Substitutions in a minibinder against a COX assembly mitochondrial protein

The target is a COX assembly mitochondrial protein from Eurotiomycetes.

Target sequence: MASTSAAASTTAPSSSPSTPTPQPQSSRKYNLHNPLPLSAAQEAEVKQLYYKRVRAHCAPEIKAFAECAVNRTVTATWVCRAQRLAMNSCMVAHAKPEEEDRAREEWFATHEERRRAREEELARVEKRREEVIRMMREDEARRKKRSS

Starting binder sequence: DNYVEYELIDEGDKKILREYAIINGRPFYATAEYDKKSGEALITITFKLKGKITTILIPYKLPSFDGQVMADVIYFIMAEMAKVIEKKEEEENN

Modelled complex:
């Protein structure tokens, strides 16, 4: 049972993907051309990483165009054409299935670590909650003894 | 609060994106029209600057059109524009 669910408390990490290449390596050896089925929630997470990766590659070009275009508004298409062309070229190079495959690889590489960190934080929160409750009960009992 | 919604329409030889956003209280409207045969796209972004409705045109050439990627990129463009507009308004008020 390989799954990651939002808010699910006990989902095991994705099992090793089934691949035609029998390599025992990390996500870097994952077969991106024949991906294993993921849940709808997992696919949505991969998509969000993909969008983030495209933005990250092209953020400087997009920012430069936006700064130029706002200052030039009506004439932006012509005056900002260098920035526009740079932005266009960057997005053509990176808004591709290959970048989505890299996002999927990143998702697998970081998924288990995120899950562990979340579980550890929840455990710490629960321990702290139990300690606070215990202290409140002890303080209440102490108050009742003093007032009685 | 920031808000975005978009609609993708695949119609014959064209793909069309319509996107509406509110970013830092500023409304933005964007369209993209992609011609599947030529690979040419025209993106428009409409927003308010100094009380006037302004539209910019961004012609593109793309080997393919992924509407979700394009919607996200357009949102990022609008967000960067909103930052520039906000900074200009702060400078004028000071």

All structures and binding effects described here are computed, and confirming them would take experiments.

The T55->L variant is predicted to bind the target less tightly than the starting design. Binder T55, on strand 5, only grazes target T73, and leucine does little more against target T73 and V74. The binder shifts, bringing its I56 against target A69 and breaking the hydrogen bond between its K88 and target N71. The larger side chain apparently offers too little packing to offset that movement. The starting sequence remains the working design.

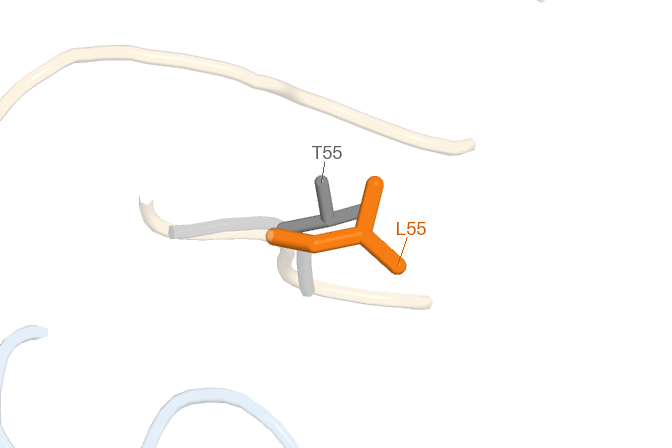
T55->L, with the earlier binder overlaid on the new pose, the old side chain gray and the new one orange; target residues, blue in close-ups, are too distant to appear here. Here and below, any dashes link polar atoms that lie close in one sampled model; a bond that most other predictions lack is treated as absent in the text.

Consider P59->D/K61->Y, which is expected to weaken binding severely. In the working design, binder P59 rests against target T77 and R84 and makes a backbone hydrogen bond to R84, while the backbone of binder K61 bonds to target N88. The variant cannot be placed reliably on the target. Replacing a rigid, nonpolar proline with a charged residue may unsettle this stretch of strand 5, although the tyrosine could also be responsible. Neither substitution is kept.

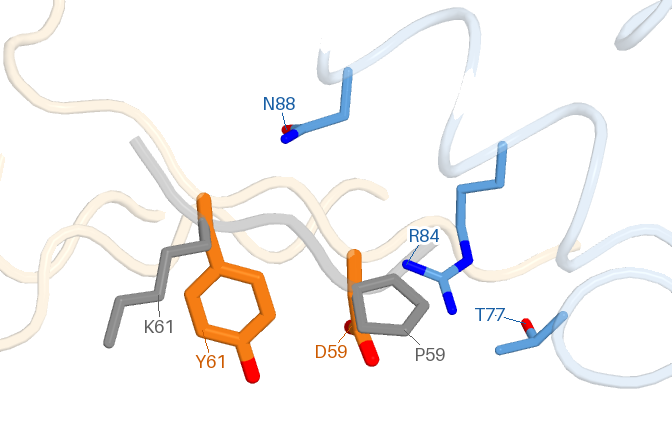
P59->D/K61->Y, shown with target T77, R84 and N88.

One would expect the I58->E/E80->G variant to bind far more weakly than the working design. Binder I58, on strand 5, lies against target F65 and R84, and binder E80, on helix 1, meets target K63. No dependable model of the complex emerges once both are replaced. A carboxylate is probably a poor substitute for isoleucine beside an aromatic ring, and glycine both removes a side chain and tends to loosen a helix. The pair is discarded.

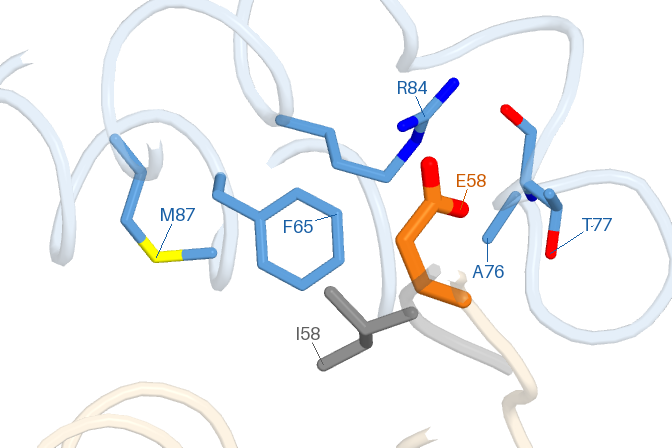
I58->E overlaid on the earlier pose, with target F65, A76, T77, R84 and M87.

For Y60->I/F76->I, the computed verdict is roughly neutral for binding. On strand 5, isoleucine keeps the contact of binder Y60 with target N88 but loses target M87. On helix 1, it keeps the contacts of binder F76 with target R55 and I62 and exchanges target A59 for V54 as the binder moves. Neither aromatic ring therefore seems essential, but the working design is left as it is.

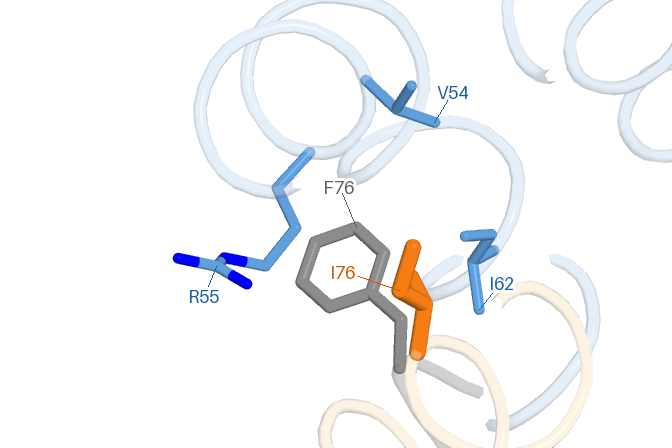
F76->I with target V54, R55 and I62, the earlier binder overlaid on the new pose.

The predicted affinity of T55->Y/F76->D is improved. Binder Y55 leans on target V74 and forms a hydrogen bond with it, backbone to backbone, whereas threonine only brushed target T73. Binder D76 gives up the phenylalanine's contact with target A59, stays against I62 and forms a salt bridge with R55. In the adjusted pose, binder I56 reaches target A69, while binder V69 and D72 lose their packing against target Y50 and Y51, respectively. Pairing an acid with the arginine is a plausible source of the gain, though this variant cannot separate it from the new strand contact. Both substitutions enter the working design.

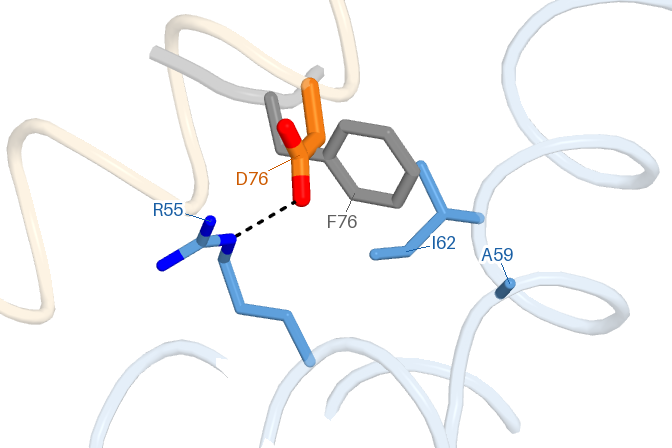
F76->D, shown with target R55, A59 and I62.

As for E7->V/D66->V, the variant is modelled to bind much like the working design. Binder E7, on strand 1, loses only a glancing contact with target A8. Binder D66, in a loop, has a salt bridge to target K47 and both hydrogen bonds to and rests against target Y51, whereas valine scarcely reaches Y51. These polar contacts seem to contribute little, perhaps because water competes for them. The substitutions are not carried forward.

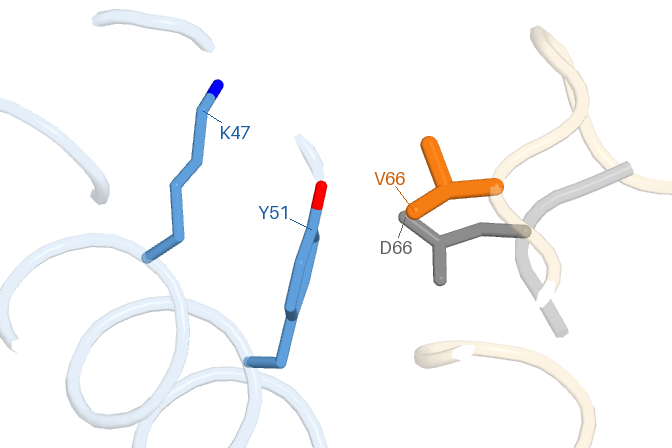
D66->V, shown with target K47 and Y51.

The D66->Y/I77->M variant is predicted to bind less tightly than the working design. Tyrosine at binder position 66 loses the aspartate's contacts with target K47 and Y51 and finds no lasting replacement. On helix 1, methionine meets target F65 and M87 just as isoleucine does, although the binder shifts. Because valine was tolerated at position 66, losing the aspartate is unlikely to be the whole cause. The bulk of tyrosine or the flexibility of methionine may matter, but the contacts do not settle it. Both are dropped.

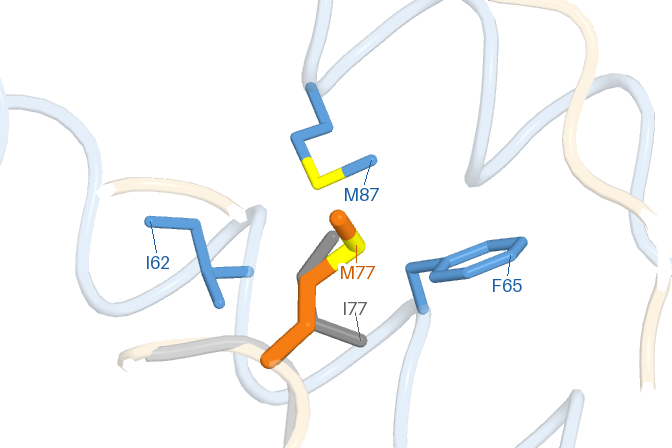
I77->M, shown with target I62, F65 and M87.

Consider K61->L/I85->H, which greatly worsens predicted binding. Binder K61 ties strand 5 to target N88 through its backbone, and binder I85, on helix 1, sits against target V70. The variant has no trustworthy placement from which to read new contacts. Leucine could in principle keep a backbone bond, and the more polar histidine may suit a valine neighbor poorly, but the cause remains unresolved. The working design is unchanged.

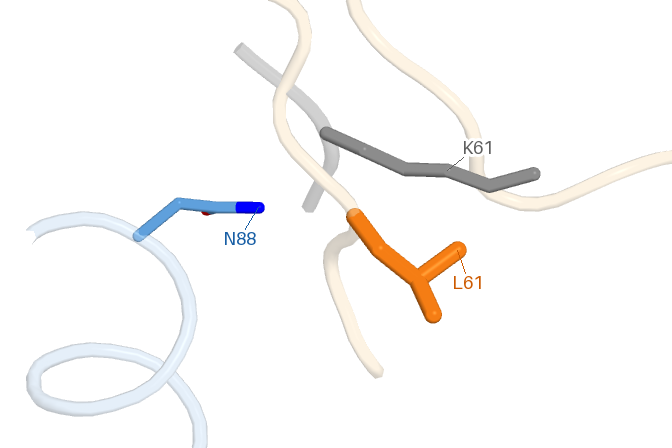
K61->L, shown with target N88.

One would expect the E5->N/L49->Y variant to bind about as tightly as the working design. Binder position 5, on strand 1, loses a faint contact with target T10. On strand 4, binder L49 only skims target V70 and T73, whereas tyrosine settles against V70 and hydrogen bonds to target N71. Binder E80 gains contact with target I62, and binder K88 trades its own hydrogen bond to N71 for packing. The new bond may thus simply replace the old, and the variant is not adopted.

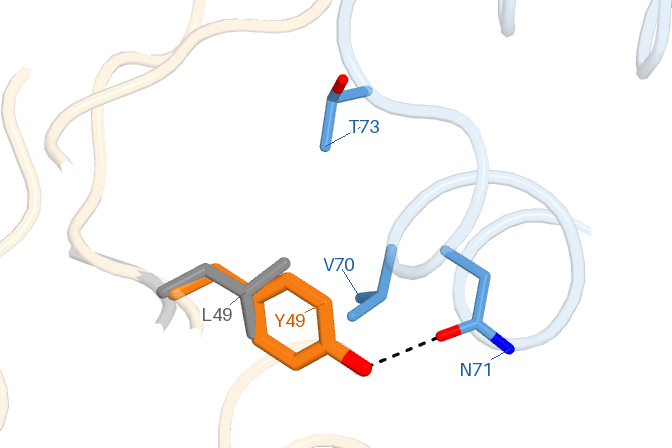
L49->Y, shown with target V70, N71 and T73.

For D72->G, the computed verdict is stabilizing for binding. Binder D72, on helix 1, lies against target R55 and forms a salt bridge with it, whereas glycine engages the same arginine through a backbone hydrogen bond. The binder resettles, with its F47, V69 and V73 newly meeting target V70, Y50 and I62, respectively. Glycine usually costs helix stability, but removing the side chain here probably lets the helix sit closer, while binder D76 still supplies a countercharge for R55. G72 joins the working design.

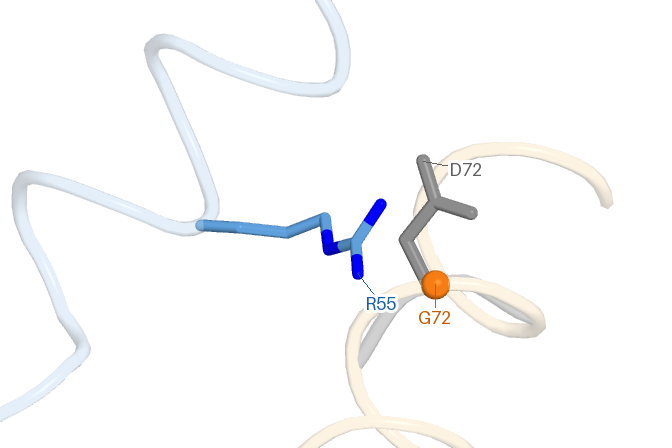
D72->G with target R55, the earlier binder overlaid on the new pose.

The predicted affinity of Q68->L/G72->E is severely compromised. Both positions lie on binder helix 1. Leucine stays against target Y51 but cannot make the glutamine's hydrogen bond to it. Glutamate replaces the backbone bond to target R55 with a salt bridge, and binder F47 and V73 lose contact with target V70 and I62. This fits the idea that close approach at position 72 is worth more than a charge pair, although the lost Y51 bond may share the blame. Neither substitution is retained.

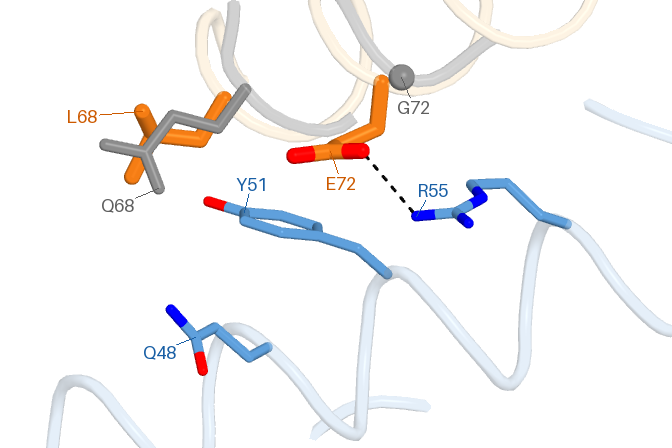
Q68->L/G72->E, shown with target Q48, Y51 and R55.

With P63->F, the binder is modelled to hold the target about as well as the working design does. Binder P63, in a loop, touches target V92, while phenylalanine spreads across target Y51, V54, M91, V92 and A95. Binder D66 gains packing and a hydrogen bond with target Y51, and binder Q68 reaches target Q48. However, binder F47, V69 and V73 part from target V70, Y50 and I62, so gains and losses may cancel. Proline stays.

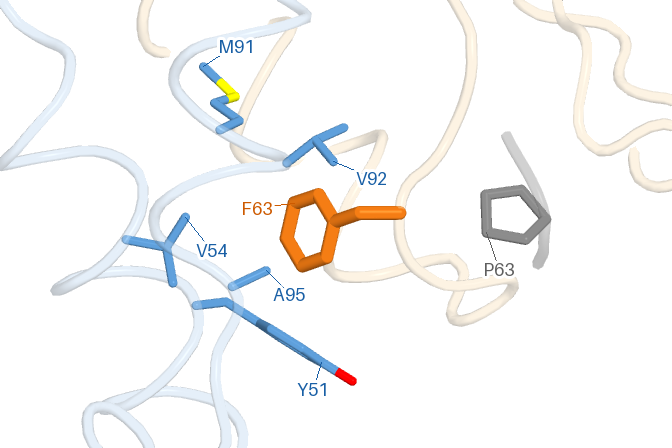
P63->F with target Y51, V54, M91, V92 and A95, the earlier binder overlaid on the new pose.

The Y55->T/V69->L variant is predicted to bind more tightly than the working design. Restoring threonine on strand 5 gives up the packing and backbone bond with target V74, leaving a light touch on target T73. On helix 1, leucine keeps the valine's contacts with target Y51 and V54 and reaches M91 in place of Y50. Binder D66 gains packing and a hydrogen bond with target Y51, while binder F47 and I85 leave target V70 and binder P63 leaves target V92. The longer leucine plausibly fits this nonpolar patch better, though its effect is not isolated here. Both substitutions are carried forward.

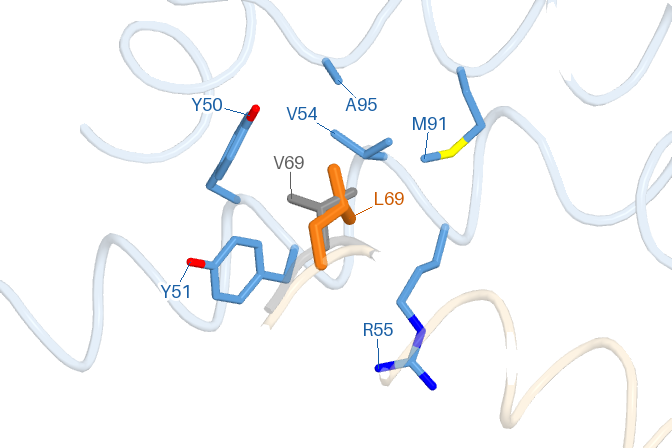
V69->L, shown with target Y50, Y51, V54, R55, M91 and A95.

Consider L62->K/D76->P, which is expected to weaken binding sharply. Binder L62, on strand 5, makes only marginal contact with target N88 and V92, while binder D76 pairs with target R55 and rests on I62. The variant yields no reliable bound structure. Proline removes the charge and probably distorts helix 1, since it lacks the amide hydrogen that helical bonding needs, but the lysine may also contribute. The pair is set aside.

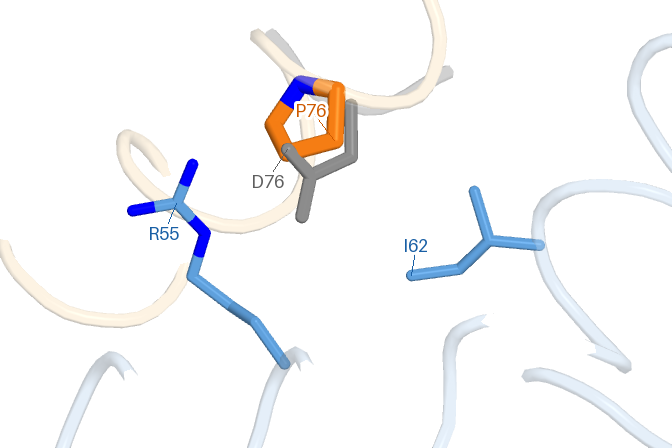
D76->P overlaid on the earlier pose, with target R55 and I62.

For R26->H/L69->I, the computed verdict is destabilizing for binding. Binder position 26, on strand 3, has no persistent target contact with either side chain. Isoleucine at position 69 meets target Y50, Y51 and V54, as valine did, and loses M91. Binder F47 and P63 regain target V70 and V92, but binder E80 comes near the like charge of target E67. A side chain branched at the beta carbon seems less able to reach M91, although the repulsion or an indirect effect of histidine may add to the loss. Neither substitution is kept.

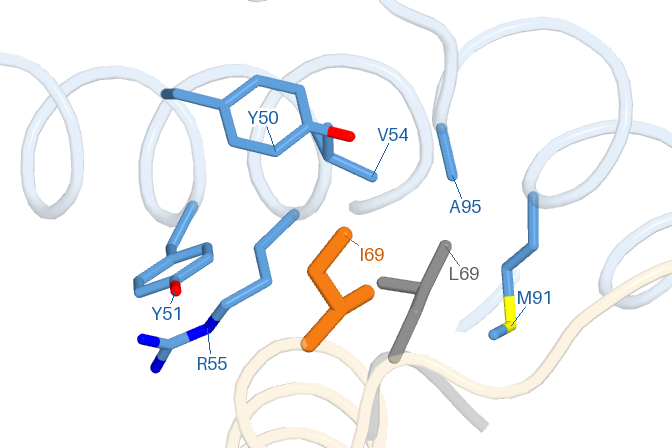
L69->I, shown with target Y50, Y51, V54, R55, M91 and A95.

The best design overall carries V69->L/D72->G/F76->D relative to the start. It is predicted to bind far better than the starting design, and its interface is modelled with confidence.

Final binder sequence: DNYVEYELIDEGDKKILREYAIINGRPFYATAEYDKKSGEALITITFKLKGKITTILIPYKLPSFDGQLMAGVIYDIMAEMAKVIEKKEEEENN

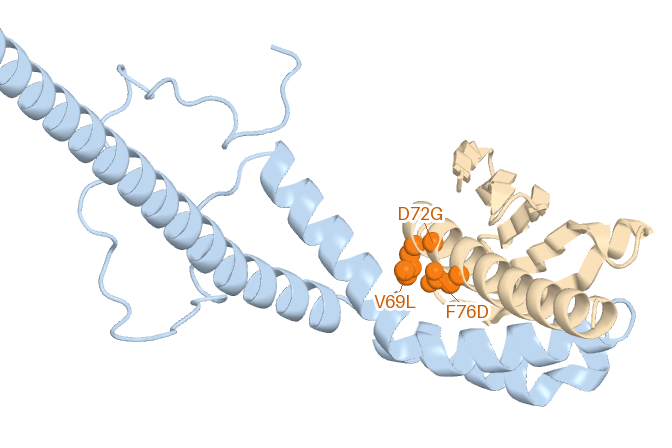
The final complex, with the target pale blue, the binder pale orange and the side chains that differ from the start as orange spheres.

The predictions favor a binder that engages this target through strand 5 and helix 1. On the strand, binder L57, P59 and K61 make backbone hydrogen bonds to target T77, R84 and N88, while the largely nonpolar side chains at binder positions 56, 58, 59 and 60 supply packing. On the helix, the favored residues are leucine at 69 to span target Y51, V54 and M91, glycine at 72 to approach target R55, and aspartate at 76 to pair with that arginine. Of these three, only the glycine was tested alone. Hydrophobic binder residues V73, I77, M81 and V84 complete the surface facing target I62, F65, A66, V70, M87 and M91.

The predictions argue against an acidic side chain at binder position 72 and leucine at 55. On the weaker evidence of paired substitutions, they also disfavor acids at 58 or 59, replacement of K61, beta branching at 69 and proline at 76. Aromatic side chains at 49 or 63 add local contacts without a predicted gain, so a substitution is best judged by its effect on the whole interface.